The target is an IPExxxVDY family protein from a Bacteroidota bacterium.

Target sequence: MVKKLQLDYEDDNEYYYLGISSSINDYQLVFDLNKHLNMNFRRVEAFRFSNNGEEFTYSLYTYIDDDNMVNYYLLANKDVSKRLIPQFKHIDFILIVEGEIIDEEVKTLARDIKKLSRVMLASQLSADNFDKIKGLRYEFDLHLEKVFQNM

Starting minibinder: MSREELRKVVRKFVHDMWGDALEEFKDEKEITKEKLVSFLMDIFPQAFINGDEEVVREIISEVVDELRQ

Here is the predicted structure of the unmutated complex.
Amino acid sequence: MVKKLQLDYEDDNEYYYLGISSSINDYQLVFDLNKHLNMNFRRVEAFRFSNNGEEFTYSLYTYIDDDNMVNYYLLANKDVSKRLIPQFKHIDFILIVEGEIIDEEVKTLARDIKKLSRVMLASQLSADNFDKIKGLRYEFDLHLEKVFQNM
Amino acid sequence: MSREELRKVVRKFVHDMWGDALEEFKDEKEITKEKLVSFLMDIFPQAFINGDEEVVREIISEVVDELRQ
Repeated sequence: MVKKLQLDYEDDNEYYYLGISSSINDYQLVFDLNKHLNMNFRRVEAFRFSNNGEEFTYSLYTYIDDDNMVNYYLLANKDVSKRLIPQFKHIDFILIVEGEIIDEEVKTLARDIKKLSRVMLASQLSADNFDKIKGLRYEFDLHLEKVFQNM
Repeated sequence: MSREELRKVVRKFVHDMWGDALEEFKDEKEITKEKLVSFLMDIFPQAFINGDEEVVREIISEVVDELRQ
């Protein structure tokens, strides 16, 4: 099987998913993350996803931590009235984490985000709901490739 | 996006971030307009600029003037 020839990035990397409930705008959440958790999220091209022939746009921010070999993606879970992942009814943002990170570090991150004054909820989500949406993971990964090519 | 729509988006952004901007510089001896505009430009979502960076800067500057009173 030839997939081992591409061990340097996306060869079945597992994503961790954190759900964030907050009534603030994406740029306010990013400000809090960058200021209080010492992160460096930057806005990138929004993620576009089509459902029943209608295209919706979800804001996306990336933080590439080359020192720790961890990438962070903050993805909005709503566009006006349409949720990207409907099963996440109370989740406004999905923080996606990949790379050299372990379960305990993800749990610590969730706790730190929950302590932010403008965050109501922060908890780890099951990947099942993201993976069950037809085409979502593939389109998201393809979008990230485009984002990284333009960096 | 029309110029009028962009103005509405930028004005909302500046109003939303005003408290955070003042907090960022609370320990400064002098908070200049230039510092406030630069701060807001740095955090403004680039996806909304769409090649209109100077227009966005002008609108931010106007709103900063309004909010500083």

All structures here are computed, and each effect comes from comparing modelled interfaces, not from measurement.

Q: Round 1 makes the change K12F in the binder's first helix. What is the predicted effect?

A: It is negative, and the starting design remains the running best. The binder's K12 only grazes the target's N25 and Y27. Phenylalanine could in principle stack against that tyrosine, but the variant cannot be placed on the target with confidence. Such light original contacts do little to explain the setback.

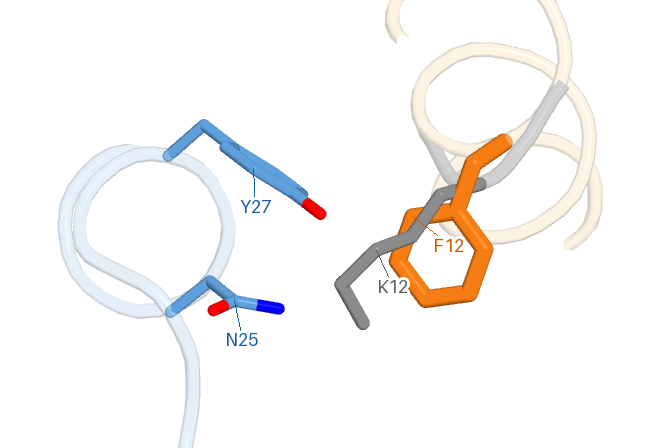
K12F beside the target's N25 and Y27, with the old side chain gray, the new one orange and target residues blue, as in all the close-ups. The close-ups each come from a single predicted structure, whose polar contacts are dashed; a bond that most other predictions lack is treated as absent in the text.

Q: How does D20L, further along the first helix, compare with the running best?

A: The predicted effect is strongly negative. The binder's D20 lies against the target's F31 and forms a salt bridge with its R118, while sitting close to the like-charged target residue D32. Leucine would remove that repulsion and might suit the aromatic ring, yet the model finds no reliable binding position. The salt bridge is probably worth more than the nearby repulsion costs.

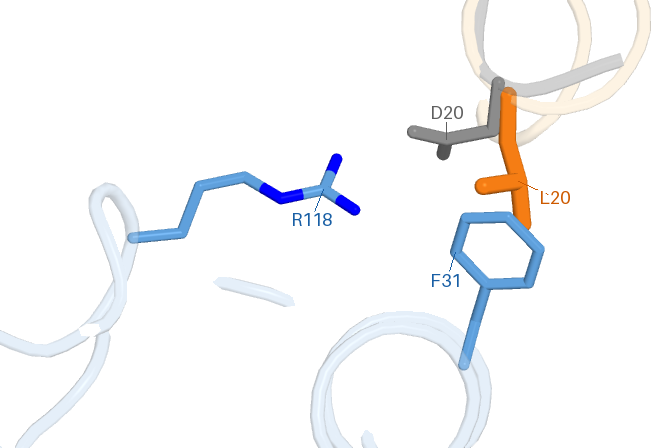
D20L laid onto the earlier design's pose, with the target's F31 and R118.

Q: What happens with E24Y, also in the first helix?

A: This change has a large negative predicted effect. The binder's E24 makes a salt bridge with K35 on a target helix. Tyrosine is bulky and uncharged, and with it the placement of the binder becomes uncertain. The likely reason is that the target's lysine no longer has a well-positioned acidic partner.

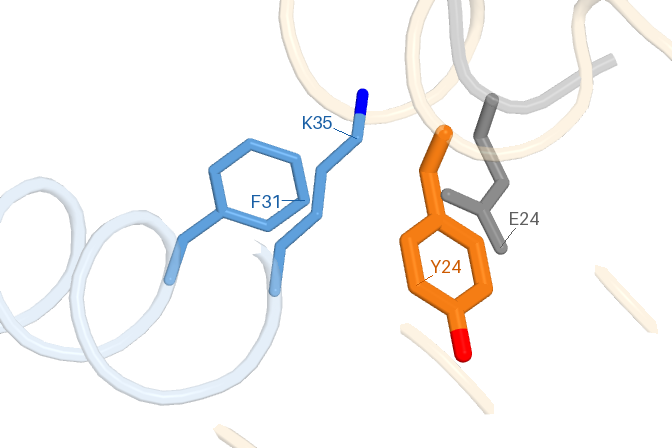
E24Y with the target's F31 and K35.

Q: Round 4 puts an aromatic ring in the middle of the first helix, M17Y. How does it fare?

A: Its predicted effect is sharply negative. The binder's M17 nestles against the target's Y27, Q28 and F31, where a flexible, nonpolar chain can mould itself to the surface. The tyrosine variant has no dependable docked arrangement. A broad, rigid ring with a polar tip may be unable to fit the same space.

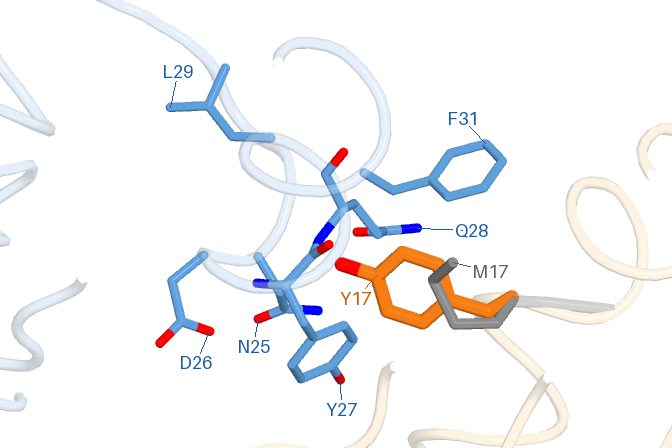
M17Y laid onto the earlier design's pose, with the target's N25, D26, Y27, Q28, L29 and F31.

Q: What does a small polar residue do at binder position 12, as in K12S?

A: The predicted effect is negative. Serine gives up the lysine's charge and reach near the target's N25 and Y27, and the complex is no longer modelled confidently. Since a large ring and a small hydroxyl both fall short, bulk alone seems not to be the issue.

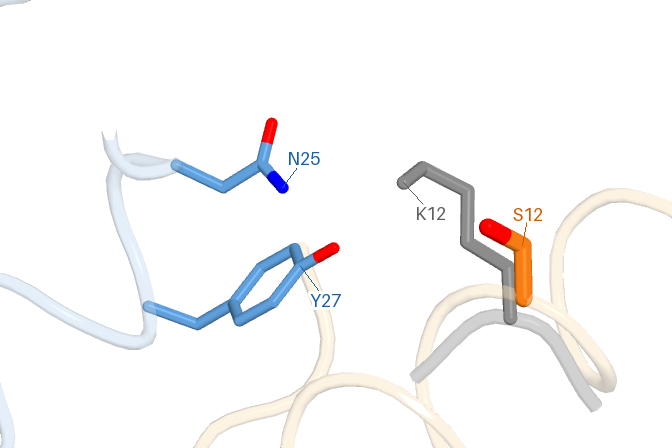
K12S with the target's N25 and Y27.

Q: Next comes D16Y in the first helix. What does the model make of it?

A: It predicts a strongly negative effect. The binder's D16 hydrogen-bonds to the target's N25 and Y27, rests against Y27, and makes a backbone hydrogen bond with the target's Q28. With tyrosine, no trustworthy pose emerges. A compact carboxylate can accept several hydrogen bonds at close range, an arrangement that a long aromatic side chain presumably cannot reproduce.

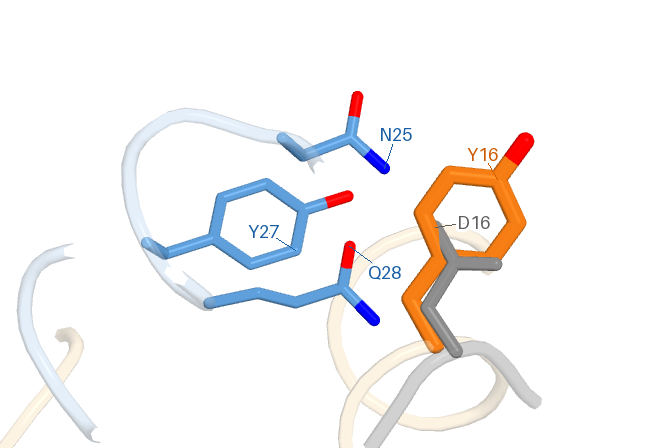
D16Y with the target's N25, Y27 and Q28.

Q: Round 7 exchanges a ring for a charge in the first helix, F13R. What follows?

A: A negative predicted effect follows. The binder's F13 leans on the target's Y27, ring against ring. Arginine can also lie against aromatic rings, but this variant's position on the target is unresolved. The site appears to prefer a nonpolar aromatic face to a flexible, charged chain.

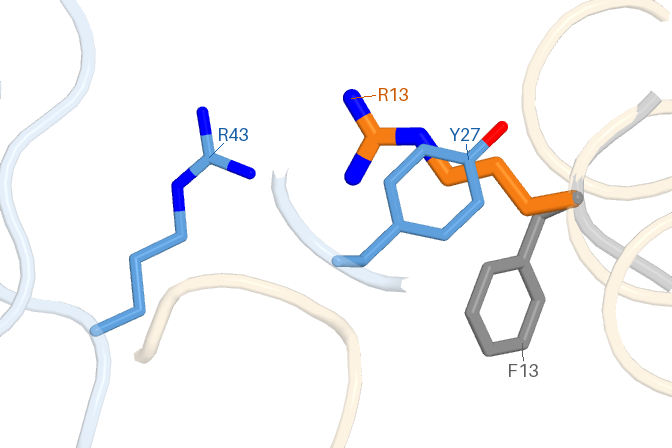
F13R with the target's Y27 and R43.

Q: How does M17Q compare with the methionine of the running best?

A: The predicted effect is negative by a wide margin. Glutamine is about as long as methionine, but it brings a polar amide to the spot bordered by the target's Y27, Q28 and F31, and the model cannot settle on a complex. Matching the length is apparently not enough, and the nonpolar character probably matters too.

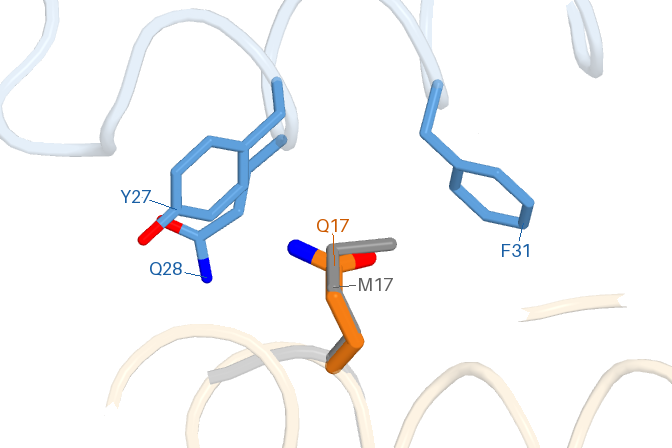
M17Q laid onto the earlier design's pose, with the target's Y27, Q28 and F31.

Q: D16E keeps the binder's charge and lengthens the side chain by one carbon. What is the outcome?

A: The predicted effect is negative, though milder than with tyrosine. Aspartate's hydrogen bonds with the target's N25, Y27 and Q28 give way to an uncertain pose. Keeping the acid may soften the loss, but hydrogen bonds depend on distance and angle, and the extra carbon plausibly carries the carboxylate out of position.

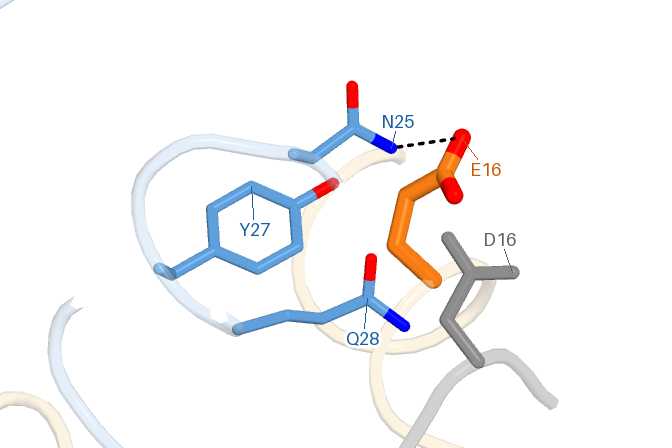
D16E with the target's N25, Y27 and Q28.

Q: Round 10 reverses a charge on the binder with K12E. Which way does the prediction go?

A: It goes in the negative direction. The lysine's glancing contact with the target's N25 and Y27 is again replaced by a complex too uncertain to interpret. Phenylalanine, serine and glutamate all remove a positive charge, which might matter for overall electrostatics or for the binder's own helix, but the contacts do not establish a cause.

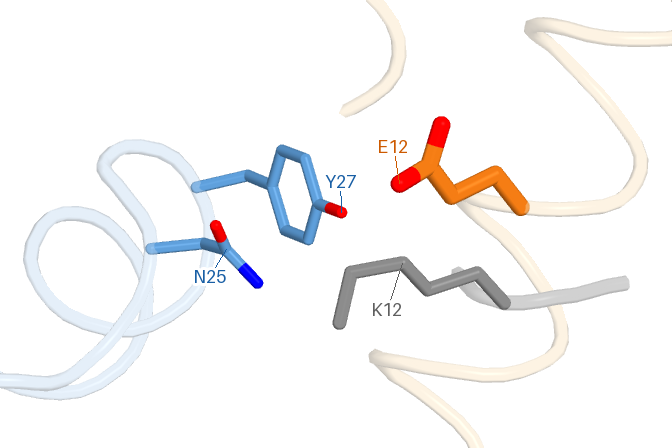
K12E with the target's N25 and Y27.

Q: What comes of shortening the binder's residue 17, with M17S?

A: The predicted effect is heavily negative. Serine is probably too short and polar to cover the target's Y27, Q28 and F31, and no credible docking results. Together with tyrosine and glutamine, this suggests that the site needs methionine's combination of reach, flexibility and hydrophobicity.

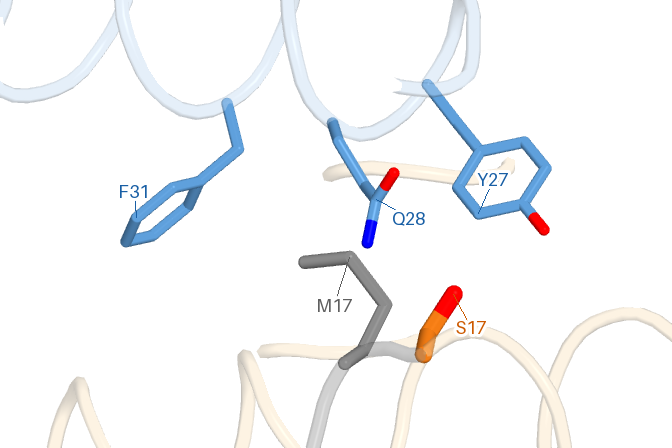
M17S with the target's Y27, Q28 and F31.

Q: Round 12 makes the change A47V in the binder's second helix. How does it fare?

A: The predicted effect is positive, and the A47V design becomes the running best. The binder's A47 only brushes R43 in a target loop, whereas valine sits against both R43 and the neighbouring V44. Its extra methyl groups likely fill unused space, meeting the hydrocarbon part of the arginine and the nonpolar valine.

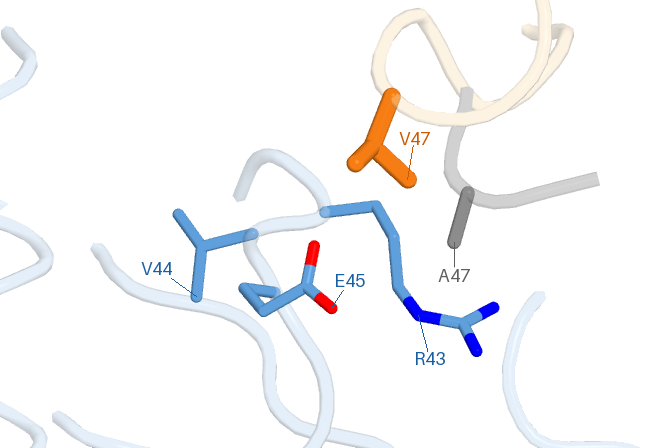
A47V with the target's R43, V44 and E45.

Q: With V47 in place, what does F48Y do in the loop after the binder's second helix?

A: It has a large negative predicted effect. In the running best, the binder's F48 rests on the target's R43, but tyrosine keeps no consistent contact with the target. The only chemical difference is a hydroxyl group, which may be hard to accommodate or may favor another orientation of the ring.

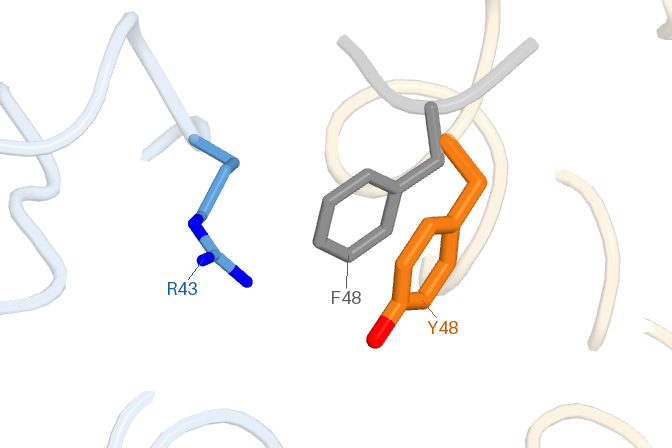
F48Y with the target's R43.

Q: Round 14 removes a side chain from the first helix with D16G. What is the result?

A: The predicted effect is strongly negative. Glycine has no carboxylate to offer the target's site at N25, Y27 and Q28, it tends to loosen helices, and the binder's placement becomes unreliable. With larger, longer and absent side chains all falling short, aspartate's particular geometry seems to be what this site selects.

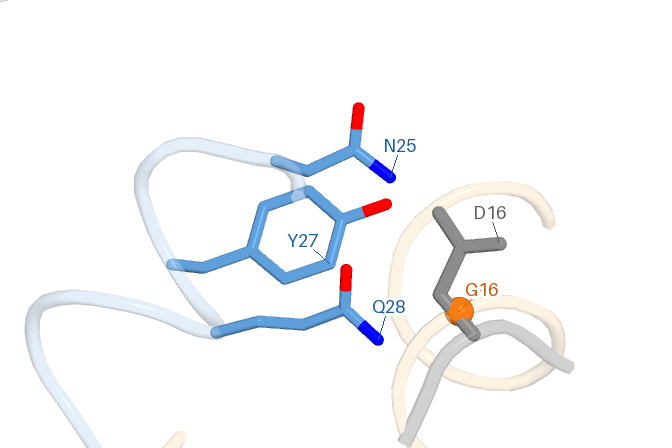
D16G with the target's N25, Y27 and Q28.

Q: How does the binder respond to F13S?

A: The effect is predicted to be steeply negative. Serine takes away the ring that meets the target's Y27, and the modelled complex is left in doubt. Arginine's setback was smaller, although against an earlier running best. Both results fit a need for a broad nonpolar surface here.

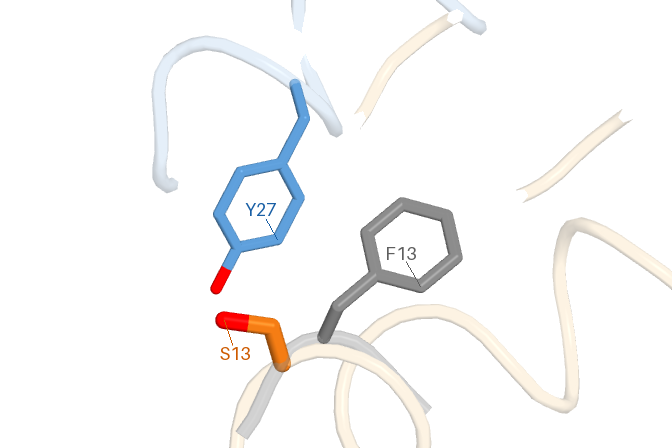
F13S with the target's Y27.

Q: E24D keeps an acid in the first helix but shortens it. What does that do?

A: The predicted effect is negative, and large. The binder's D24 still forms the salt bridge with the target's K35, but elsewhere the binder's F48 loses contact with the target's R43. The shorter link may shift the whole binder, or aspartate may support the helix less well. Taken with E24Y, this suggests that position 24 needs glutamate's length as well as its charge.

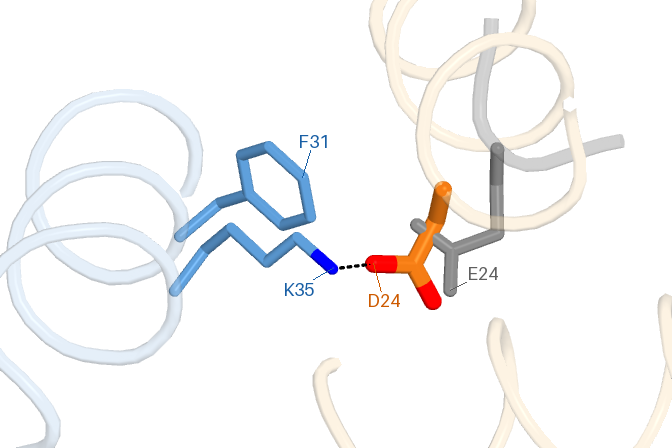
E24D with the target's F31 and K35.

Q: Round 17 replaces a proline in the second helix, P45A. What is the predicted effect?

A: It is strongly positive, so the design carrying A47V and P45A becomes the running best. The binder's P45 lies against the target's R43, while the new alanine merely skims the target's R42.

The larger differences are nearby. The binder's Q46 gains a backbone-to-backbone hydrogen bond with the target's R43, and the binder's V47 now meets the target's Y27 and V30. Both V47 and F48 of the binder leave the target's R43. Proline restricts the backbone and lacks an amide hydrogen, so replacing it probably lets this segment settle into a better fit. The benefit seems to come through the neighbours, and it is seen only with V47 already present.

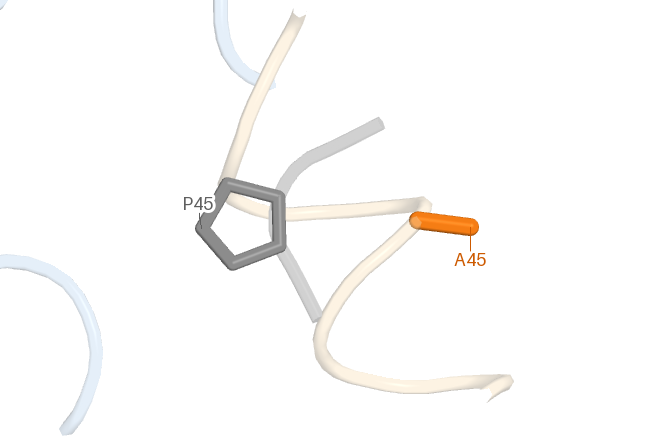
P45A with the old binder laid onto the new pose, where no target residue is close enough to be drawn.

Q: What about Q46I, at the next position in the second helix?

A: The predicted effect is essentially neutral, and the running best keeps Q46. Isoleucine preserves the backbone hydrogen bond with the target's R43 and adds contact with the target's R42, to no clear advantage. A bond between main chains needs no particular side chain, which may explain the tolerance.

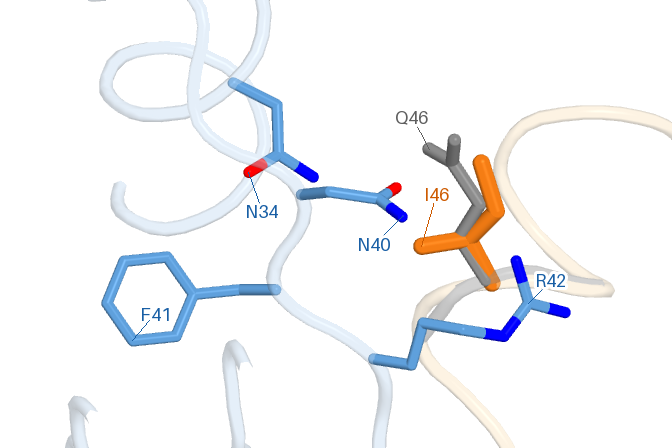
Q46I with the target's N34, N40, F41 and R42.

Q: Round 19 makes the change I43Q, also in the second helix. How does it compare?

A: A large negative effect is predicted. The binder's I43 sits against the target's F31, and glutamine still touches that ring, so the contacts alone do not explain the drop. A polar amide is likely a poorer partner for phenylalanine than a branched hydrocarbon, and it may also disturb the binder's own packing.

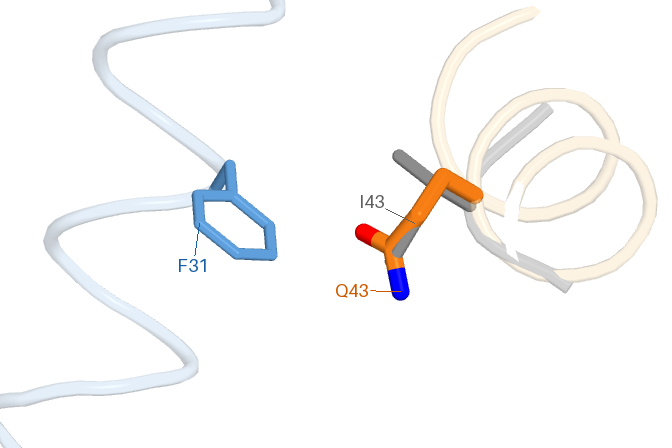
I43Q with the target's F31.

The best design overall carries A47V and P45A. Its predicted interface is confidently modelled and far better than that of the starting design.

Final sequence: MSREELRKVVRKFVHDMWGDALEEFKDEKEITKEKLVSFLMDIFAQVFINGDEEVVREIISEVVDELRQ

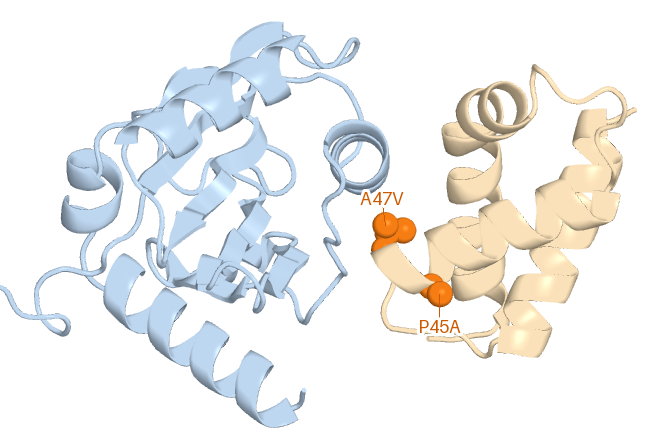
The whole final complex, with the target pale blue, the binder pale orange and the side chains that differ from the start as orange spheres.

The predictions favor a binder that covers the target's Y27 and F31 with nonpolar side chains. An aromatic ring at binder position 13 meets Y27, and a flexible methionine at 17 spans Y27, Q28 and F31. The binder's F39 and I43 add cover on F31. Beyond them, the binder's V47 touches the target's Y27, V30 and Y61, its F48 also reaches Y27, and its I49 lies against the target's R43 and V44.

Around this patch, the predictions favor well-placed acids on the binder: aspartate at 16 for the target's N25, Y27 and Q28, aspartate at 20 for its R118, and glutamate at 24 for its K35. Lysine is preferred at binder position 12, for reasons that remain unclear. Alanine in place of proline at 45 appears to let the backbone of residue 46 bond to the target's R43, with either glutamine or isoleucine tolerated at 46.

The predictions disfavor polar replacements at binder positions 13, 17 and 43, loss of any of these acids, and even a one-carbon change in length at 16 or 24. Tyrosine at 48 is also disfavored, though it is tried only before P45A rearranges that segment.